# Substitutions in a nanobody directed at the PH domain of actin filament-associated protein 1-like 2

Target, the PH domain of *Xenopus laevis* actin filament-associated protein 1-like 2: ALETSNYLNVLINSQWKSRYCCIKDGQLHFYQDRNKTKNAAQPVSLIGCDIIPQPTQDHLYSFRILQNGEELATLEAKSSEDMGHWLGLLLLESG

Starting nanobody (VHH): DVQLQASGGGSVQAGGSLRLSCVASQNLSSRVVGGWYRQVPGSQRERVALIVDDRTAYAGSVEGRFTISRDNAKNSIYLQMNNLKPEDSAVYYCRALGLGDYWGQGTQVTVSS

Computed backbone of the complex, before any changes:
């Protein structure tokens, strides 16, 4: 079974920050840490989204969430396997 | 670099069946997302079905009629299409998404009434 929450790096205002990310009810939620006591950003809807890998030299496992051609988020997984896990979870929720 | 070869398209009467195949040039991890998309001229490419590990998802218009499956030993992703309708006519593209984003060349499906 695939896990629906874990830490990812999220690109916020041109800076990478670690966030506890959860998929719930067709949305991706961002929390400050695993205790989920404080939202760290507005959730993004995954309905109808697509996921585009965007590896760079410094961020090999990065990807973008797009909806209707508009970028909703840029994230980075910890490994190739972790990236595949998240891509699958996100696309399955999208529709 | 991974190359995907789609096949199995053709012409069929409404109510008929077709099985599409997508063969990858290299072994793909089970965590690579496999998918089938379709496109008619003048429209955006639409997602039809997805598979990763044991999980699948389908567009509502094909629910109950199409089944996506995967055979990792054969580096292949399949789409079984049953009870075909004229509205299913399109070019069908397979996709493999992981560290790279790879697409097949497409295979035409034509369903006549």
């Amino acid at each position: 079974a695939l896990e629906t929450s874990n830490y990812l790096n999220v690109l916020i205002n041109s800076q990478w920050k670690s966030r506890y990310c959860c998929i719930k009810d067709g949305q991706l939620h961002f929390y400050q840490d695993r205790n989920k006591t404080k939202n760290a950003a507005q959730p993004v809807s995954l309905i109808g989204c697509d996921i585009i890998p965007q590896p760079t030299q410094d961020h090999l496992y990065s990807f973008r969430i797009l909806q209707n051609g508009e970028e909703l988020a840029t994230l980075e997984a910890k490994s190739s396997e972790d990236m595949g896990h998240w891509l699958g979870l996100l696309l399955l929720e999208s529709g | 670099d991974v190359q995907l070869q789609a096949s199995g398209g053709g012409s069929v009467q409404a109510g008929g069946s077709l099985r599409l195949s997508c063969v990858a040039s290299q072994n793909l991890s089970s965590r690579v997302v496999g998918g089938w998309y379709r496109q008619v001229p003048g429209s955006q490419r639409e997602r039809v079905a997805l598979i990763v590990d044991d999980r699948t998802a389908y567009a509502g218009s094909v629910e109950g009629r199409f089944t996506i499956s995967r055979d990792n030993a054969k580096n292949s992703i399949y789409l079984q299409m049953n009870n075909l309708k004229p509205e299913d006519s399109a070019v069908y593209y397979c996709r493999a998404l992981g560290l790279g984003d790879y697409w097949g060349q497409g295979t035409q499906v034509t369903v006549s009434s």

The site on the target comprised a helical face from Ser80 to Ser94, a strand from Asp50 to Pro53, and loop residues including Leu2, Cys49, Pro55, Leu60 and Tyr61. The helix offered two glycines, Gly84 and Gly88, beside a hydrophobic patch of Leu87, Leu91 and Leu92.

All structures and binding effects were computed predictions, not measurements. Residues were numbered sequentially along each chain, not by an antibody scheme. Each candidate was built from and compared with the reference, the best design at that point.

## 1. R31Y + G98D + L99Q

In the starting nanobody, Arg31 in CDR1 formed a salt bridge with target Glu81. In CDR3, Gly98 grazed target Pro53, Met83 and Leu87, and Leu99 rested on target Tyr61. After R31Y + G98D + L99Q, the binder was predicted to hold the target more tightly, and this candidate became the reference.

Tyr31 hydrogen-bonded to target Glu81 and lay against Gly84, while Asp98 remained marginal. Gln99 kept target Tyr61, reached Met83 and hydrogen-bonded to Ser80. These gains may have outweighed a lost salt bridge between binder Arg47 and target Asp50, although no single substitution could be credited.

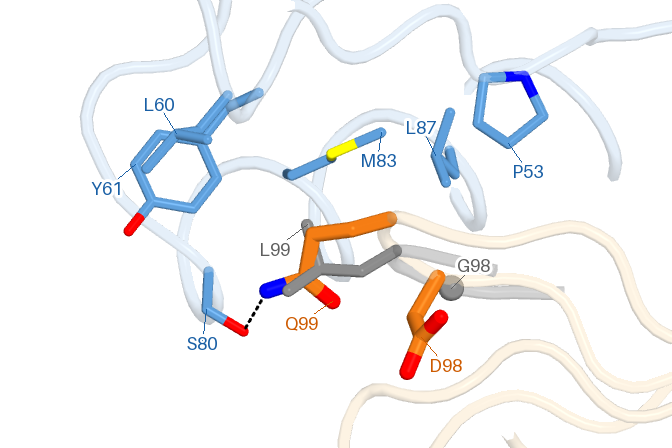
L99Q and G98D near target Pro53, Tyr61, Ser80 and Met83, with old side chains in gray, new ones in orange and target residues in blue. In every panel, a dashed line is a polar contact in that particular model; a bond that most other predictions lack is treated as absent in the text.

## 2. V52Y

Binder Val52 in CDR2 sat against target Gly88. Against the reference, V52Y was predicted to make a better binder, and it was carried forward.

Tyr52 covered target Gly84, His85, Gly88 and Leu92 and hydrogen-bonded to the His85 backbone. Glycines leave a helix's main chain exposed, and a flat ring probably covered that surface more fully than valine could.

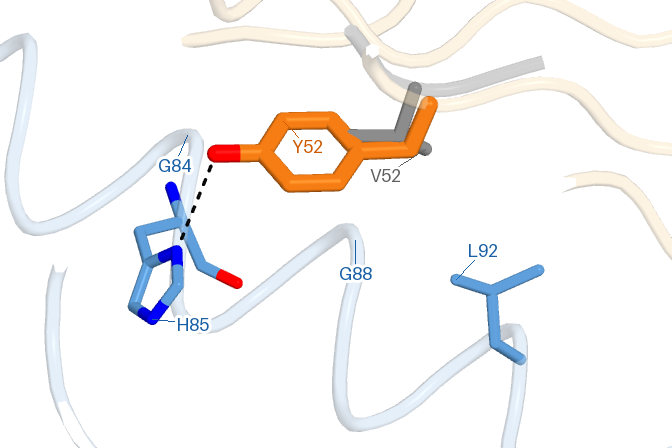
V52Y with target Gly84, His85, Gly88 and Leu92.

## 3. Y31N + Y52R + L97P + D98R

Binder Tyr31 touched target Glu81, and Tyr52 lay along the helix. In CDR3, Leu97 met target Pro53 and Leu87, which Asp98 only brushed. With all four substitutions engineered in, the target was expected to find the binder a far looser partner than the reference.

The nanobody adopted a different pose. Asn31 and Arg98 had no stable contacts, Arg52 met target Leu2 and His85, and Pro97 moved to target Gly88, Leu91 and Leu92. Losing both rings while constraining CDR3 may have undermined the earlier arrangement.

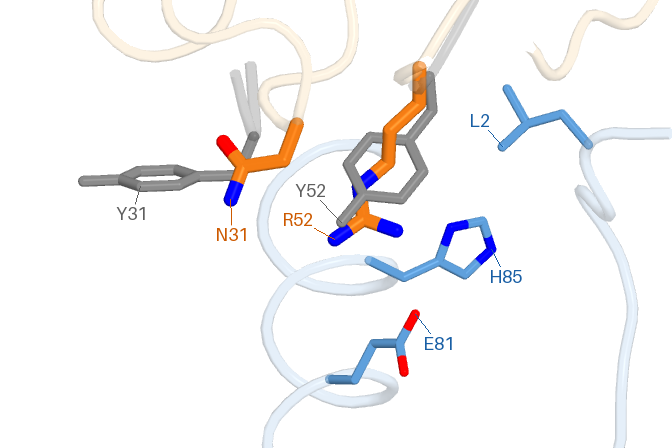
Y52R and Y31N with target Leu2, Glu81 and His85, the old binder superposed on the new pose.

## 4. R55I + L97Y + Q99H + D101L

Binder Arg55 in CDR2 lay against target Leu92, and Leu97 and Asp101 in CDR3 shared target Pro53. Gln99 touched target Tyr61 and hydrogen-bonded to the Leu60 backbone. After these substitutions, the modelled binder held on far more loosely than the reference.

No reliable pose emerged, so contacts could not explain the loss.

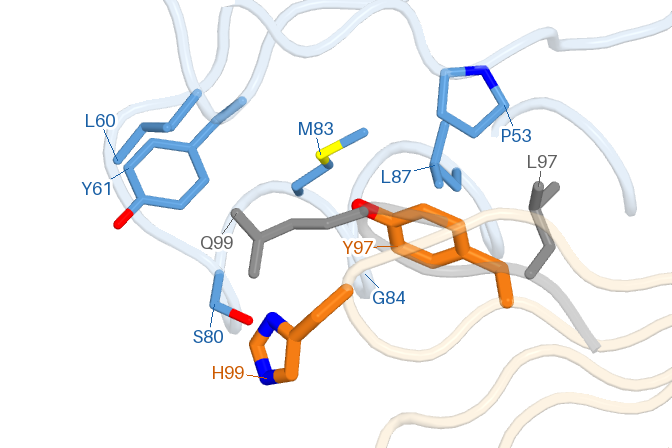
L97Y and Q99H superposed on the earlier pose, near target Pro53, Leu60, Tyr61 and Leu87.

## 5. V33P

Binder Val33 in CDR1 contacted target Leu87. Relative to the reference, V33P was predicted to improve binding, and it was retained.

Pro33 touched both Leu87 and Gly88 of the target. Elsewhere, binder Asp101 gained target Ile52, while Tyr52, Leu97 and Gln99 gave up some contact. The compact ring may have fitted closely against the helix or steadied CDR1.

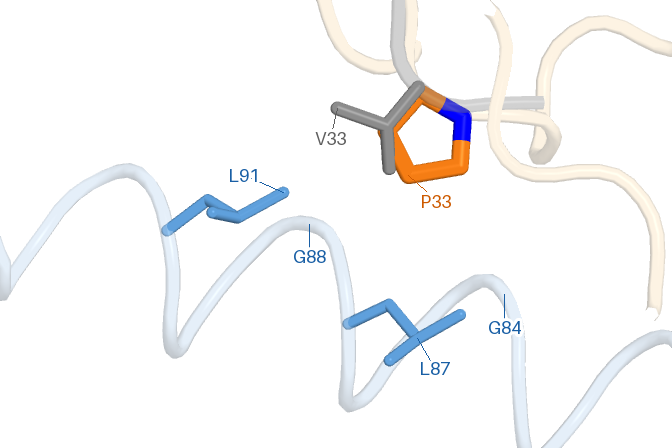
V33P with target Gly84, Leu87, Gly88 and Leu91.

## 6. Y31R + Y52P + R55D

Binder Tyr31 met target Glu81, Tyr52 engaged target His85, Gly88 and Leu89, and Arg55 lay across target Leu2 and Leu92. With these three substitutions, the target was predicted to find the binder a much looser partner than the reference.

The pose shifted. Arg31 hardly reached the helix, Pro52 kept only target Gly88, and Asp55 had no lasting contact. The salt bridge from binder Arg95 to target Asp50 also disappeared. Reduced coverage of the helix was a plausible cause.

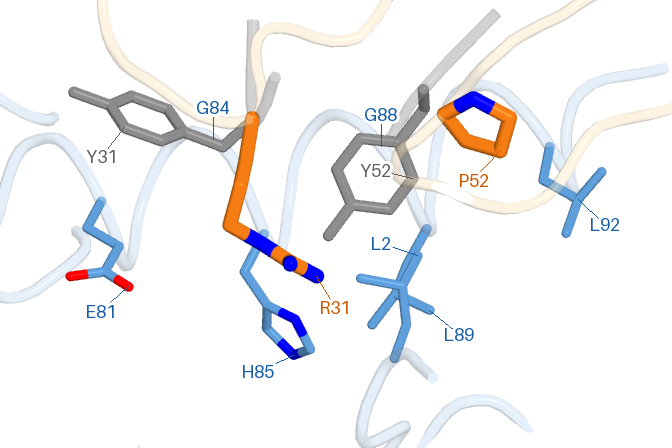
Y52P and Y31R with target Glu81, Gly84, His85 and Gly88.

## 7. D101P

Binder Asp101, late in CDR3, rested against target Ile52. Against the reference, D101P was predicted to leave a far poorer binder.

The candidate could not be placed with confidence. Proline removes both the charge and the backbone NH and restricts the main chain, so it may have distorted CDR3.

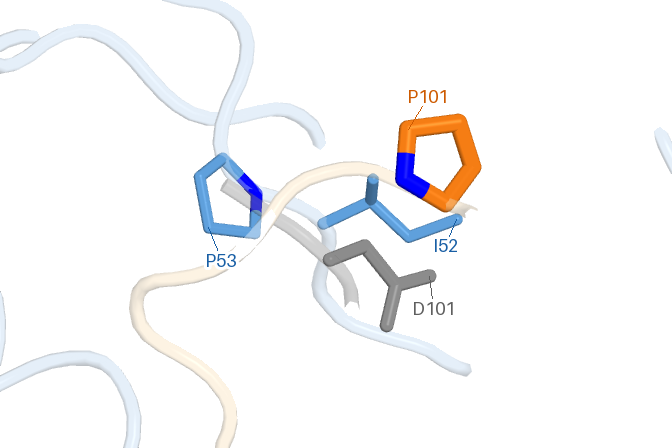
D101P superposed on the earlier pose, beside target Ile52 and Pro53.

## 8. P33T + L50Y + R55Y + D101A

Binder Pro33 touched target Leu87 and Gly88, and Leu50 in CDR2 touched target Leu91 and Leu92. Arg55 met target Leu2 and Leu92, and Asp101 met target Ile52. After the four substitutions, the computed hold on the target was far weaker than that of the reference.

The binder shifted, bringing Thr33 to target Pro53, Tyr50 to target Gly84, Leu87, Gly88 and Leu91, and Tyr55 to target Glu81 and Gly84. Ala101 made little contact, and Tyr52 lost target His85. Added bulk in CDR2 may have forced a less favorable register.

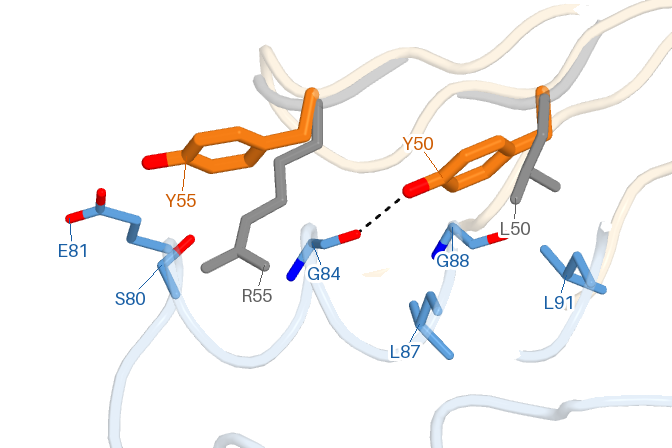
L50Y and R55Y with target Glu81, Gly84, Leu87 and Leu91, the old binder superposed on the new pose.

## 9. G100Q

Binder Gly100 in CDR3 only skimmed target Pro53. With G100Q introduced, the target was expected to find the binder an essentially unchanged partner, and the reference was kept.

Gln100 merely brushed target Pro53 and Pro55. It probably added little itself, and gains and losses elsewhere appeared to cancel.

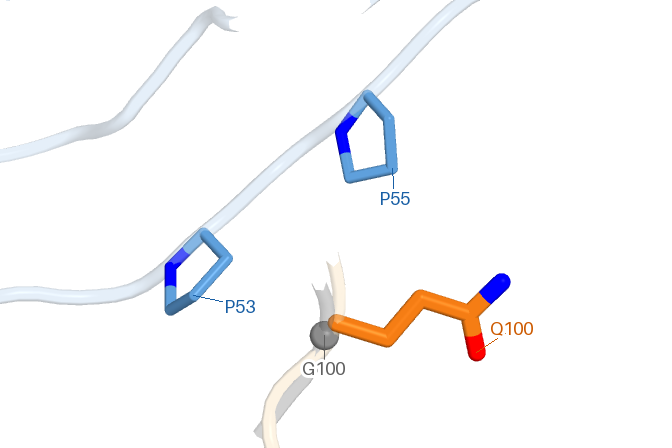
G100Q with target Pro53 and Pro55.

## 10. Y31L

Binder Tyr31 leaned on target Glu81. Compared with the reference, Y31L was predicted to give a poorer binder.

Leu31 still touched target Glu81, and changes elsewhere were mixed, including loss of the hydrogen bond from binder Gln99 to target Ser80. The contacts gave no clear explanation, though this polar end of the helix may suit tyrosine better than an aliphatic side chain.

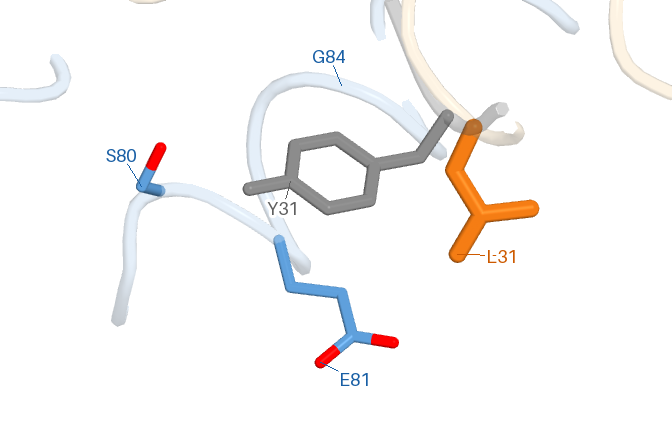
Y31L with target Ser80, Glu81 and Gly84.

## 11. P33T + R55K + L97V + G100Y

Binder Pro33 contacted target Leu87 and Gly88, and Arg55 contacted target Leu2 and Leu92. Leu97 spanned target Pro53 and Leu91, while Gly100 was scarcely engaged. After these substitutions, the binder was predicted to grip the target more tightly than the reference, which it replaced.

Thr33 met target Leu91, Lys55 preserved the arginine's contacts, Val97 kept target Pro53, and Tyr100 reached target Pro55. Binder Tyr31 gained target Gly84 and a hydrogen bond to Ser80. Aromatic rings stack well on proline, so Tyr100 may have helped, as may the better-seated Tyr31, but the contributions were not separated.

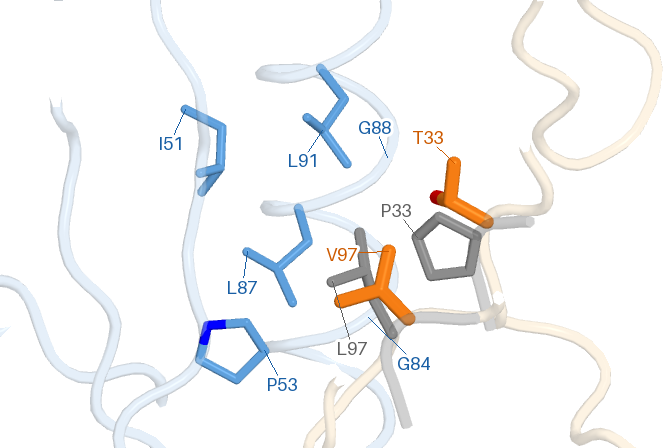
P33T and L97V with target Pro53, Leu87, Gly88 and Leu91.

## 12. T33Y

Binder Thr33 sat against target Leu91. Against the reference, T33Y was predicted to yield a much poorer binder.

Tyr33 retained that contact, but binder Tyr31 lost target Ser80 and Gly84, despite gains by binder Tyr52 and Val97. Because valine, proline and threonine had all been accommodated here, the large ring probably pushed CDR1 out of position.

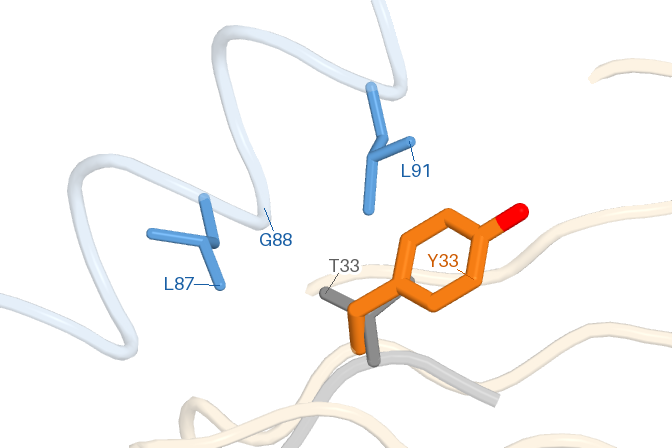
T33Y with target Leu87, Gly88 and Leu91.

## 13. Y31R + Y52K + A57G + R95G

Binder Tyr31 and Tyr52 hydrogen-bonded to target Ser80 and His85, respectively, and Ala57 in CDR2 grazed target Leu92. Arg95 in CDR3 formed a salt bridge with target Asp50 and a hydrogen bond to the Ile51 backbone. With all four replaced, the target was expected to find the binder a far looser partner than the reference.

No dependable pose was obtained. The substitutions presumably removed anchors on both helix and strand.

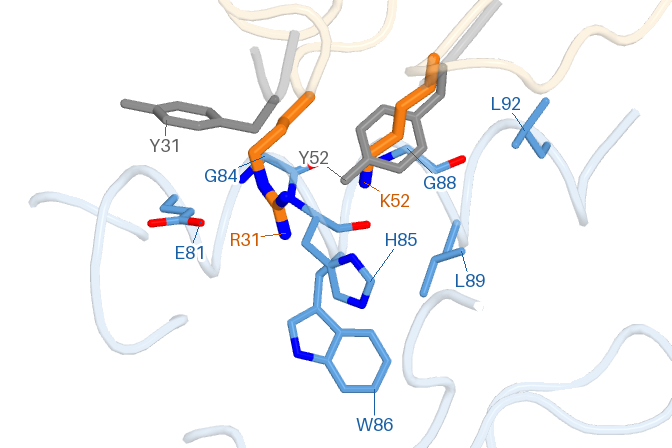
Y52K and Y31R superposed on the earlier pose, near target Glu81, His85, Gly88 and Leu92.

## 14. Y31D + L50F + Y100H + D101G

Binder Tyr31 covered target Ser80, Glu81 and Gly84, and Leu50 met target Leu91 and Leu92. Tyr100 and Asp101 touched target Pro55 and Pro53, respectively. After these substitutions, the binder was modelled as holding on much more loosely than the reference.

Its placement was uncertain. Repulsion between binder Asp31 and target Glu81, or a more flexible CDR3, could have contributed.

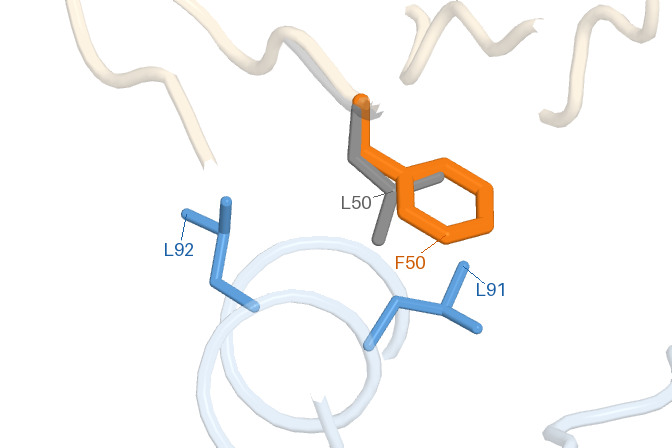
L50F superposed on the earlier pose, beside target Leu91 and Leu92.

## 15. L50P

Binder Leu50 nestled against target Leu91 and Leu92. Relative to the reference, L50P was predicted to leave a far poorer binder.

Pro50 kept only target Leu92. Binder Thr33 also left target Leu91, and binder Arg47 lost its salt bridge to target Asp50. Proline probably thinned the hydrophobic cluster and may have disturbed the local backbone.

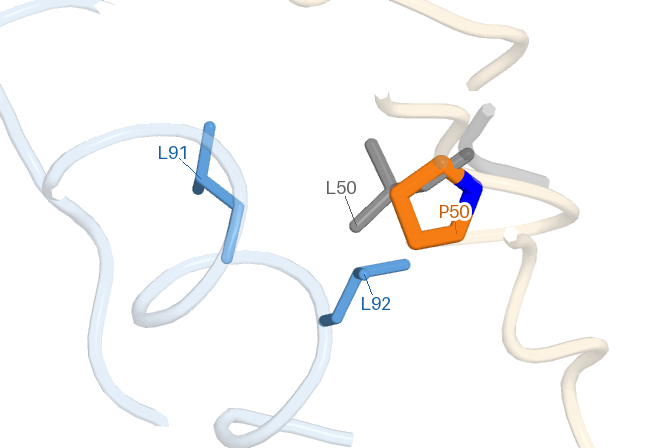
L50P with target Leu91 and Leu92.

## 16. Y52Q + K55M + Q99V + D101T

Binder Tyr52 covered target His85 and Gly88 and shared target Leu2 and Leu92 with binder Lys55. Gln99 engaged target Leu60, Tyr61 and Met83, and Asp101 touched target Pro53. With these substitutions built in, the target was predicted to find the binder a much looser partner than the reference.

Gln52 touched only target Gly88 and the Gly84 backbone, while Met55 kept the lysine's contacts. Val99 moved to target Pro55 and Ser80, Thr101 nearly disengaged, and Arg95 lost its hydrogen bond to target Ile51. Losses in both CDR2 and CDR3 probably added up.

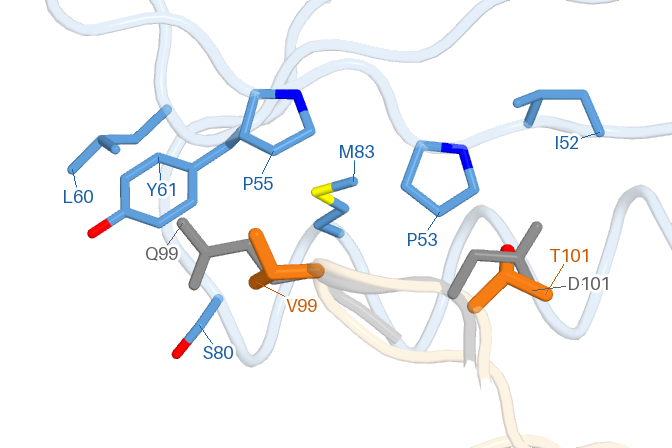
Q99V and D101T with target Pro53, Pro55, Tyr61 and Ser80.

## Final design

Candidate 11 was the best overall and was predicted to bind far better than the starting nanobody. It carried R31Y + V33T + V52Y + R55K + L97V + G98D + L99Q + G100Y, and its interface was modelled with confidence.

Final sequence: DVQLQASGGGSVQAGGSLRLSCVASQNLSSYVTGGWYRQVPGSQRERVALIYDDKTAYAGSVEGRFTISRDNAKNSIYLQMNNLKPEDSAVYYCRAVDQYDYWGQGTQVTVSS

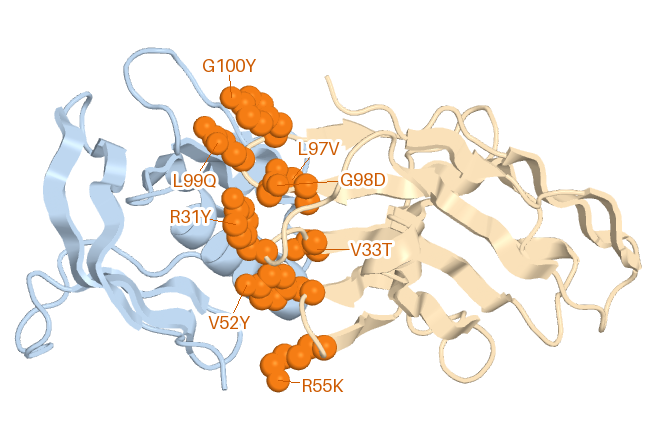
The final complex, with the target in pale blue, the binder in pale orange and side chains that differ from the start as orange spheres.

## What the predictions favored

Along the target helix, the predictions favored tyrosines at binder positions 31 and 52, which combined flat packing with hydrogen bonds, and a compact residue such as threonine or proline at 33. Single substitutions showed that each of these positions mattered. The target's hydrophobic patch was met by binder Leu50 and a long side chain, lysine or arginine, at 55.

At the strand, the best model paired binder Arg47, in the framework, and Arg95 with target Asp50, although neither was varied alone. In CDR3, Val97 and Asp101 rested on target Pro53, Gln99 on target Leu60 and Tyr61, and Tyr100 on target Pro55. Support for Val97, Gln99 and Tyr100 came only from combined substitutions.

The predictions disfavored leucine at binder position 31, tyrosine at 33 and proline at 50 or 101. Every candidate that replaced binder Tyr52 or Asp101 was also predicted to bind far worse, mostly alongside other substitutions, which argued for preserving both.